The starting design is an antibody Fv that sits on a mostly loop-built surface of a bacterial DUF433 domain-containing protein. All structures and outcomes here are computed predictions, untested by experiment.

Target: MTFTRITIDPVVCTGKPCIRGLRFPVARLLGLLAAGETRESVLNDYPYLEREDIDEALRYAAFLAEDEAVELHPSVPAK

Starting design: VH: QVQLVQSGAEVKKPGSSVKVSCKASGYTFTDYNMHWVRQAPGQGLEWIGVISPELDATAYNQKFKGRATITADKSTSTAYMELSSLRSEDTAVYYCARESEVGKYYYMVLGVWGQGTLVTVSS VL: QIQLTQSPSSLSASVGDRVTITCSASSSQTLLYWYQQKPGKAPKAWIYKASNLQSGVPSRFSGSGSGTDYTLTISSLQPEDFATYYCQQDLRRDWTFGGGTKVEIK

The two are predicted to dock like this:
């Protein structure tokens, strides 16, 4: 699966995955939806976003959630 | 606590270069991007550029392209800004400022500022 | 590069007055912030995401706007509000500041 709308730039949001070079992280987009914002309200509030950005961010999140977190297991939280 | 301490005032001649340092303490230097902002006397704020110390990546205001060089030394937790081919218009207070996260989902402000370094360019 | 135009460049007002400062962006694609700077001091982050007050900012301050037009309002001006206020945007890699609005208390 290819993600052409997701960018990583070290000087934009500390290199977190963002939408099309904008200072708009995928995590922010997903957080808005999870808090109950509709696709329409997000597009109205952030007119530089496109419907395809939301669709791809969701596909990206689904892709990441499908992977086994082999590298994440050794990061057992030290409290 | 989190602190940015800049090098002292400098007096320079036109055509020369200046390198201002910004030593960070009280946090993990590589976790946050560092910006440089200047302010000419009686004038507004002007963004020069930014560095990611972790990835050693930079971006610059196009106005300063070719003259400004921003670097970071992880071992000393120090950022640097060098400005070459100085002119009298470059006389300003130069600030370093660290990104700070506000609210949720990576909204960033310049939340921690150095004390400023006066650079005077005169013949 | 997105340009920010602040208006007015300066103003004088009496204690208790309502003060409104504007910031206009050259493009509607702006994440907008406000900074306060007192003479001889570094700027302080004041408002983020157009309308959210930083911790410690008095409730007499408010921000509003979207798209290209933004305002900072002080509902009842106090002597300690004498400062210059800058808008700022960071939509892409480049950050820009507005020209500033100097607020003087009479």
């Amino acid at each position: 699966m290819t993600f052409t709308r997701i960018t990583i730039d070290p000087v934009v949001c500390t290199g977190k995955p963002c939408i099309r070079g904008l200072r708009f992280p995928v995590a922010r987009l997903l957080g808005l939806l999870a808090a109950g914002e509709t696709r329409e309200s997000v597009l109205n509030d952030y007119p530089y976003l496109e419907r395809e950005d939301i669709d791809e961010a969701l596909r990206y999140a689904a892709f990441l959630a499908e992977d086994e977190a082999v590298e994440l297991h050794p990061s057992v939280p030290a409290k | 606590q989190v602190q940015l301490v800049q090098s002292g005032a400098e007096v320079k001649k036109p055509g020369s270069s200046v390198k201002v340092s910004c030593k960070a303490s009280g946090y993990t230097f590589t976790d946050y991007n560092m910006h440089w902002v200047r302010q000419a006397p009686g004038q507004g704020l002007e963004w020069i550029g930014v560095i990611s110390p972790e990835l050693d990546a930079t971006a610059y205001n196009q106005k300063f392209k070719g003259r400004a060089t921003i670097t970071a030394d992880k071992s000393t937790s120090t950022a640097y800004m060098e400005l070459s081919s100085l002119r009298s218009e470059d006389t300003a207070v130069y600030y370093c400022a660290r990104e700070s996260e506000v609210g949720k989902y990576y909204y960033m402000v310049l939340g921690v500022w150095g004390q400023g370094t006066l650079v005077t360019v005169s013949s | 590069q997105i340009q920010l135009t602040q208006s007015p460049s300066s103003l004088s007002a009496s204690v208790g007055d309502r003060v409104t400062i504007t910031c206009s962006a050259s493009s509607s694609q702006t994440l907008l912030y406000w900074y306060q700077q007192k003479p001889g001091k570094a700027p302080k982050a004041w408002i983020y995401k157009a309308s959210n007050l930083q911790s410690g900012v008095p409730s007499r301050f408010s921000g509003s706007g979207s798209g290209t037009d933004y305002t900072l309002t002080i509902s009842s001006l106090q002597p300690e509000d004498f400062a210059t206020y800058y808008c700022q945007q960071d939509l892409r890699r480049d950050w820009t500041f507005g020209g500033g609005t100097k607020v003087e208390i009479k």

Numbering runs sequentially along each chain. Antibody residues are marked heavy or light, and unmarked residues belong to the target. CDR-H1 and CDR-H2 meet P10 and V11, while the tyrosines of CDR-H3 gather around R28. CDR-L3 lies along R20 to R23, with salt bridges from light D90 to R23 and from light R93 to D9. Each step applies swaps to the running best, and only winning swaps carry forward.

Step 1 is light L91D. The leucine rests against L22 and Y48, and its backbone hydrogen-bonds to that of R23. Against the starting design, the swap likely loses heavily on binding. No reliable bound structure emerges, plausibly because a charged carboxylate is costly to bury beside nonpolar side chains.

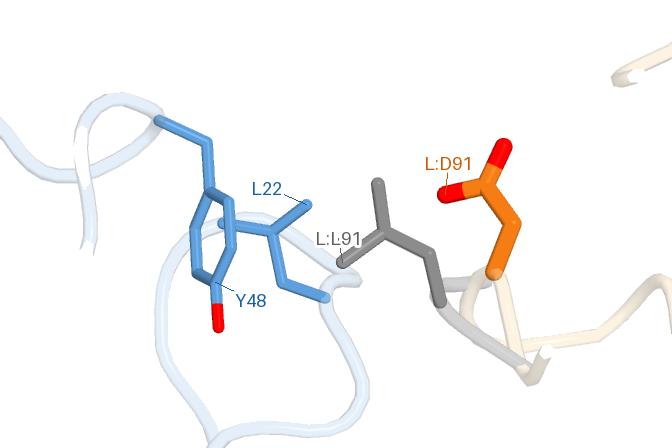
Light L91D laid onto the earlier pose near L22 and Y48, with the old side chain gray, the new one orange and target residues blue. Only one of the repeated predictions is pictured each time, with dashes for its possible hydrogen bonds; a bond that most other predictions lack is treated as absent in the text.

Step 2, heavy L55K, replaces a CDR-H2 leucine that touches P10. Predicted binding improves, and the swap is kept. Lysine, which has a long hydrocarbon stem, touches P10 too, so the contacts do not explain the gain.

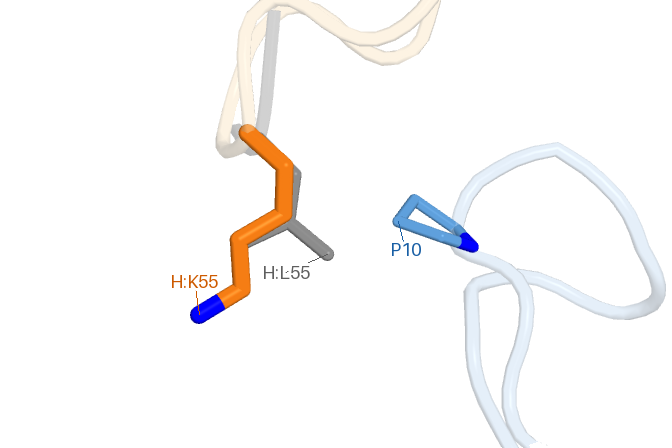
Heavy L55K beside P10.

Step 3 is light L31E/L91Y. Light L31 in CDR-L1 now only grazes R23, R28 and Y48, while light L91 retains its original contacts. The variant is expected to surpass the running best in binding, and both swaps are kept. The glutamate hydrogen-bonds to Y48, the tyrosine holds only L22, and light K49 gains contact with Y46. Turning a loose contact into a hydrogen bond may help, but neither swap can be credited alone.

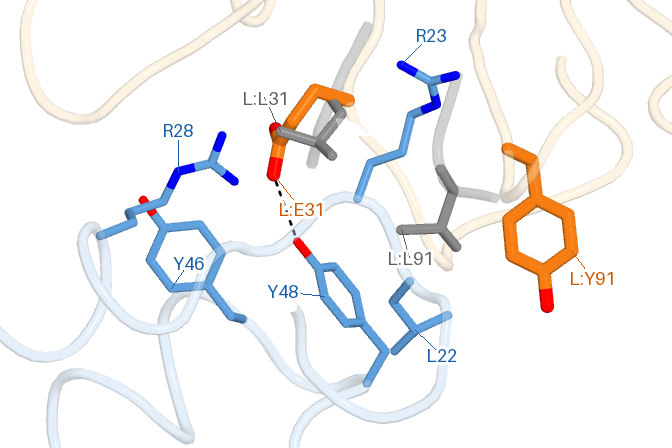
Light L31E/L91Y with L22, R23, R28, Y46 and Y48.

Step 4, light Y91L/R92F, changes the tyrosine on L22 and an arginine that hydrogen-bonds to the R20 backbone. The pair likely loses to the running best on binding. Leucine recovers its earlier contacts and phenylalanine leans on L22, but the R20 bond disappears. Extra packing may not repay the loss of that bond or of the tyrosine.

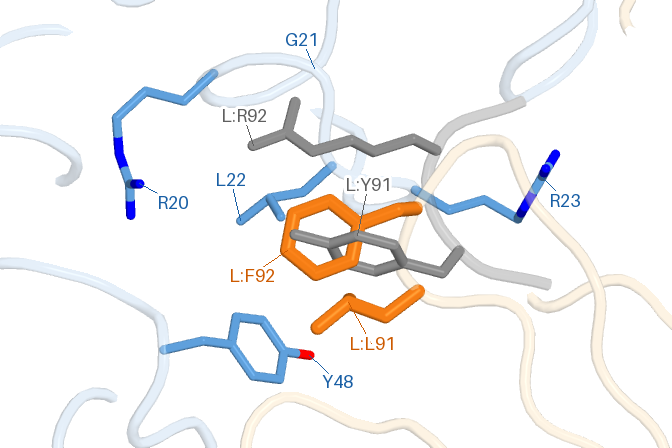
Light Y91L/R92F with R20 to R23 and Y48.

Step 5 is heavy Y107W/light R93Y. The heavy tyrosine lies against R28 and hydrogen-bonds to Y46, while the light arginine pairs with D9 and touches V11. Modelled binding deteriorates sharply. Tryptophan contacts R28 and Y46, and the new tyrosine meets V12. Lost polar links are a likely cause: the Y46 hydrogen bond and the salt bridges to D9 and from light D90 all go.

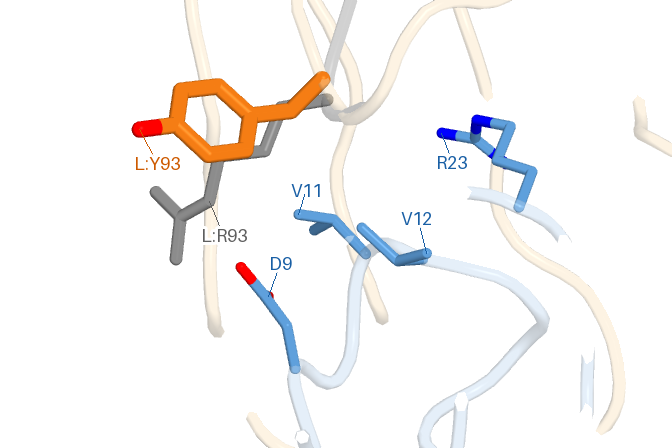
Light R93Y with D9, V11, V12 and R23.

Step 6, light E31K/D90E, alters the acids that bond to Y48 and R23, respectively. The variant is expected to fall far short of the running best in binding. It cannot be placed with confidence. Lysine may be repelled by R23 and R28, and the longer glutamate may fit the salt bridge poorly.

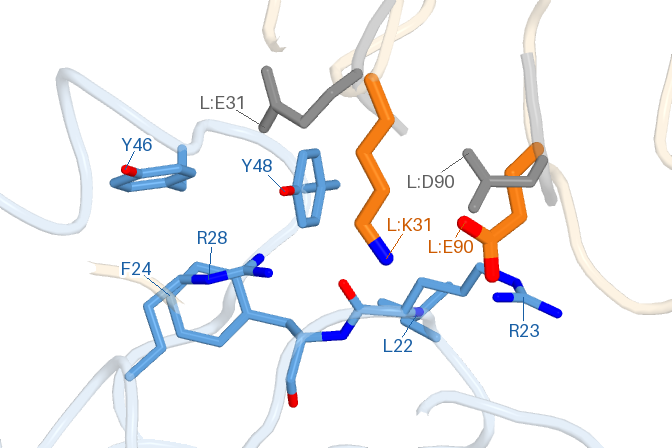
Light E31K/D90E laid onto the earlier pose near R23, R28, Y46 and Y48.

Step 7 is heavy Y106V/light E31L. The tyrosine covers K16, P25 and A27 and bonds to R28 through its backbone, and the glutamate bonds to Y48. The pair likely loses on binding by a wide margin. There is no dependable structure to inspect. Leucine cannot make the Y48 bond, and the branched valine might strain CDR-H3.

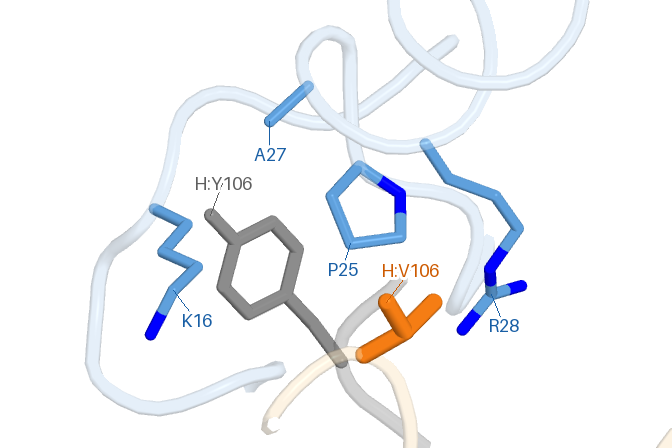
Heavy Y106V laid onto the earlier pose near K16, P25, A27 and R28.

Step 8, heavy A59M, enlarges a CDR-H2 residue that hardly reaches V11. Computed binding deteriorates greatly. Methionine settles against V11, but light R93 loses that contact and light R92 loses its hydrogen bonds to R20 and R23. The added bulk seems to disturb the neighboring CDR-L3.

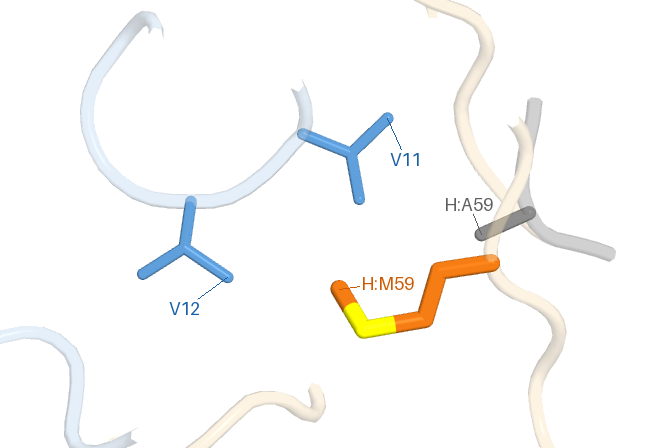
Heavy A59M beside V11 and V12.

Step 9, heavy Y106F/light S28N, changes the tyrosine over K16, P25 and A27 and a serine at the fringe of Y48. The variant is expected to roughly equal the running best in binding and is set aside. Both positions keep their contacts, suggesting that the tyrosine hydroxyl adds little.

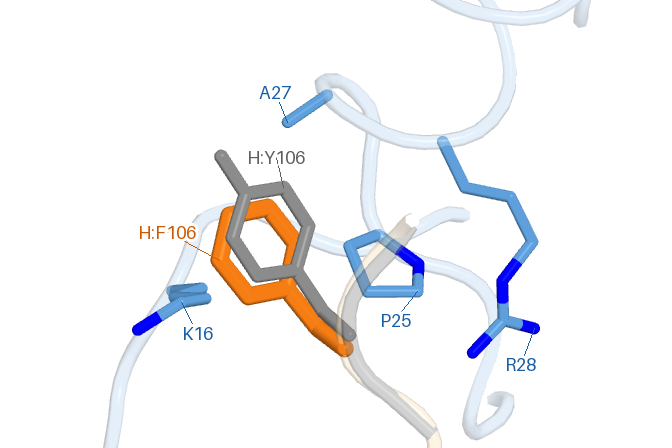
Heavy Y106F with K16, P25, A27 and R28.

Step 10 is heavy Y105P/light S28T. The serine skims Y48. The tyrosine lies on R28, G31 and L32, hydrogen-bonding to the G31 backbone and, through its own backbone, to R28. Against the running best, the pair likely loses on binding. Threonine stays peripheral, while proline keeps only the packing against R28. Its short reach and constrained backbone probably suit this helix poorly.

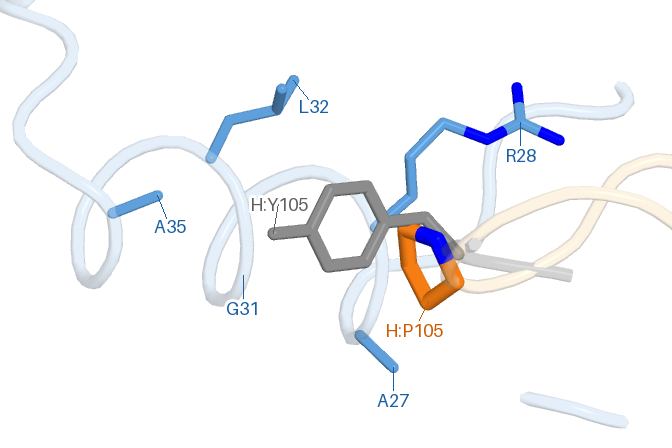
Heavy Y105P with A27, R28, G31, L32 and A35.

Step 11, heavy N33M/Y105H, replaces that same tyrosine and a CDR-H1 asparagine bonded to the P10 backbone. Predicted binding deteriorates. Methionine touches V11 and T14, and histidine preserves most of the tyrosine's contacts. The hydrogen bonds to P10 and G31 both vanish, and either loss could matter.

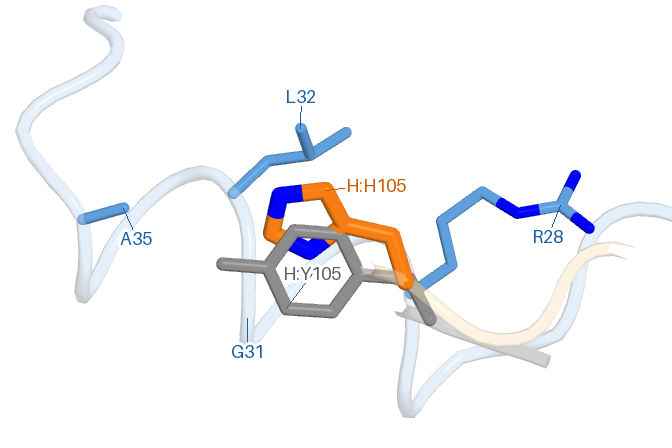
Heavy Y105H with R28, G31, L32 and A35.

Step 12, heavy Y106L, removes the ring over K16, P25 and A27. Binding is expected to about match the running best, which stays in place. Leucine reaches C13, K16 and P25 and retains the backbone bond to R28, so an aromatic ring appears unnecessary here.

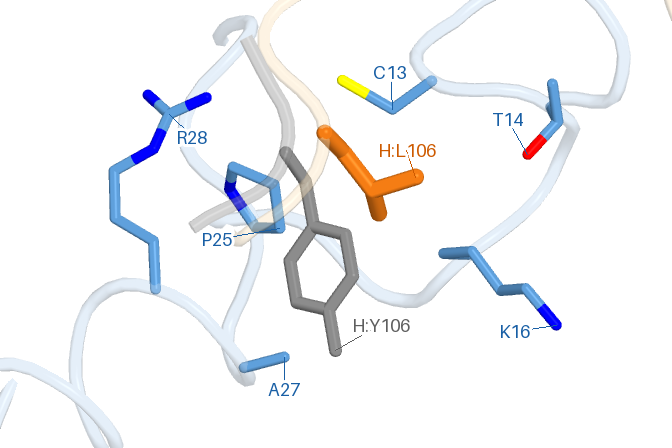
Heavy Y106L with C13, T14, K16, P25, A27 and R28.

Step 13, light R92L/R93I, exchanges the arginines that engage the R20 backbone and D9. The pair likely loses badly on binding. Leucine rests on G21 and L22, while isoleucine makes only glancing contact. Neither side chain can form a hydrogen bond or salt bridge, which may account for the drop.

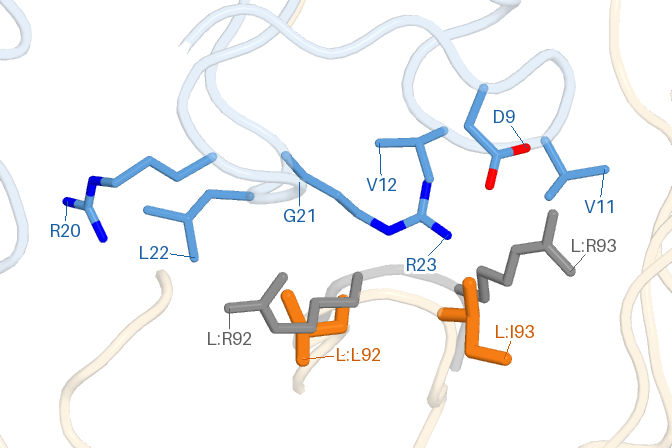
Light R92L/R93I with D9, V11, V12 and R20 to R23.

Step 14, heavy K55Y/light E31L, changes the lysine on P10 and the glutamate bonded to Y48. Modelled binding deteriorates steeply. Tyrosine still meets P10, but leucine scarcely reaches R28 or Y48, and light K49 leaves Y46. Together with step 7, this suggests the glutamate matters, although neither step isolates it.

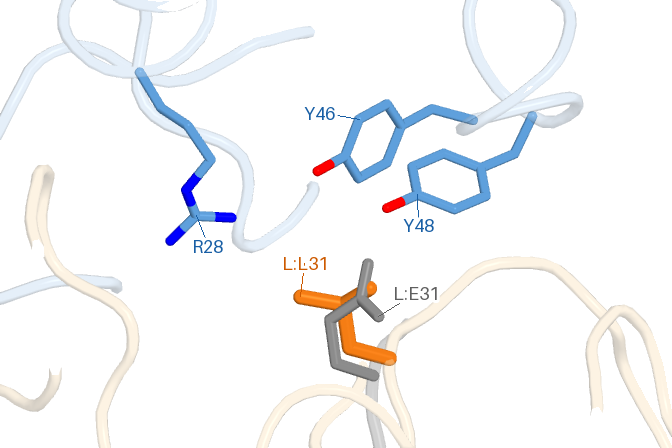
Light E31L with R28, Y46 and Y48.

Step 15 is light Q29K/T30Y in CDR-L1, where the glutamine lies against Y48 and the threonine just brushes it. The variant is expected to fall short of the running best in binding. The new residues meet Y48 much as before, but light D90 loses its salt bridge to R23 and heavy Y105 loses contacts, so the cost may be indirect.

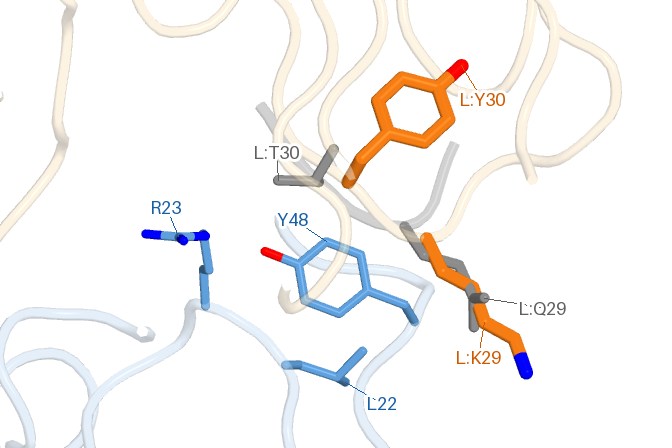
Light Q29K/T30Y with L22, R23 and Y48.

Step 16, light D90T/R93S, replaces the charged partners of R23 and D9. Against the running best, it likely loses heavily on binding. Threonine still touches R23, and serine only skirts V11 and V12. Both salt bridges are gone, which suggests that matching charges matter here.

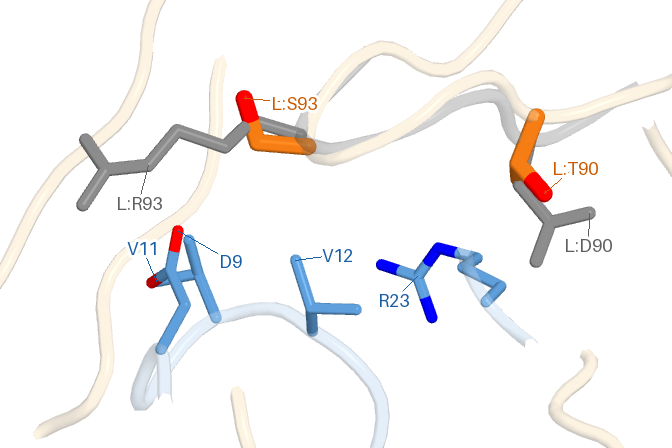
Light D90T/R93S with D9, V11, V12 and R23.

Step 17 is heavy T58N/Y106G. The CDR-H2 threonine grazes V11, and the tyrosine covers K16, P25 and A27. Predicted binding improves, and both swaps are kept. Asparagine remains marginal, and glycine keeps just the backbone bond to R28. Heavy E99 gains a hydrogen bond to T14, heavy Y107 switches its bond from Y46 to R28, and heavy Y105 trades its G31 bond and L32 contact for A27. Glycine may let CDR-H3 resettle, though the two swaps are not tested separately.

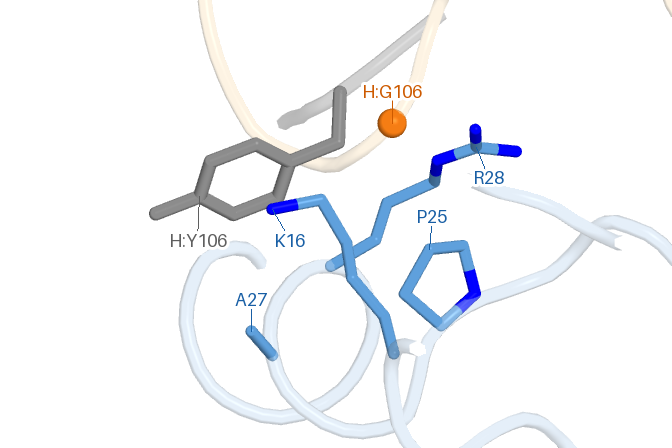
Heavy Y106G with K16, P25, A27 and R28.

The best design overall carries heavy L55K/T58N/Y106G and light L31E/L91Y. It is predicted to bind far better than the start, with moderate confidence in the modelled interface.

Final design: VH: QVQLVQSGAEVKKPGSSVKVSCKASGYTFTDYNMHWVRQAPGQGLEWIGVISPEKDANAYNQKFKGRATITADKSTSTAYMELSSLRSEDTAVYYCARESEVGKYGYMVLGVWGQGTLVTVSS VL: QIQLTQSPSSLSASVGDRVTITCSASSSQTELYWYQQKPGKAPKAWIYKASNLQSGVPSRFSGSGSGTDYTLTISSLQPEDFATYYCQQDYRRDWTFGGGTKVEIK

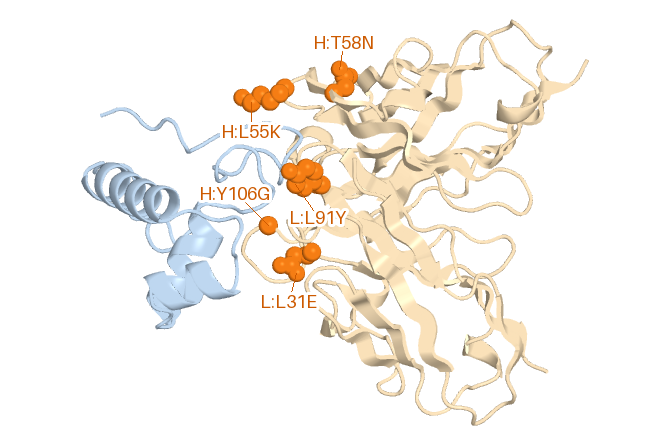
The final complex, with the target pale blue, the binder pale orange and side chains that differ from the start as orange spheres.

Against this target, the predictions favor a charged CDR-L3: aspartate at light 90 for R23, arginine at light 92 for the R20 backbone, and arginine at light 93 for D9. Beside Y48 and L22, they favor glutamate at light 31 together with tyrosine at light 91. Around P10 and V11, the preferred set is a hydrogen-bonding asparagine at heavy 33, lysine at heavy 55 and a small residue at heavy 59. Tyrosines at heavy 105 and 107 flank R28, while heavy 106 seems to contribute mainly through its backbone and fares best as glycine alongside heavy N58.

The predictions argue against aspartate at light 91, bulk at heavy 59, and combinations that add positive charge to CDR-L1 or trade the polar links of CDR-L3 for hydrophobic contact.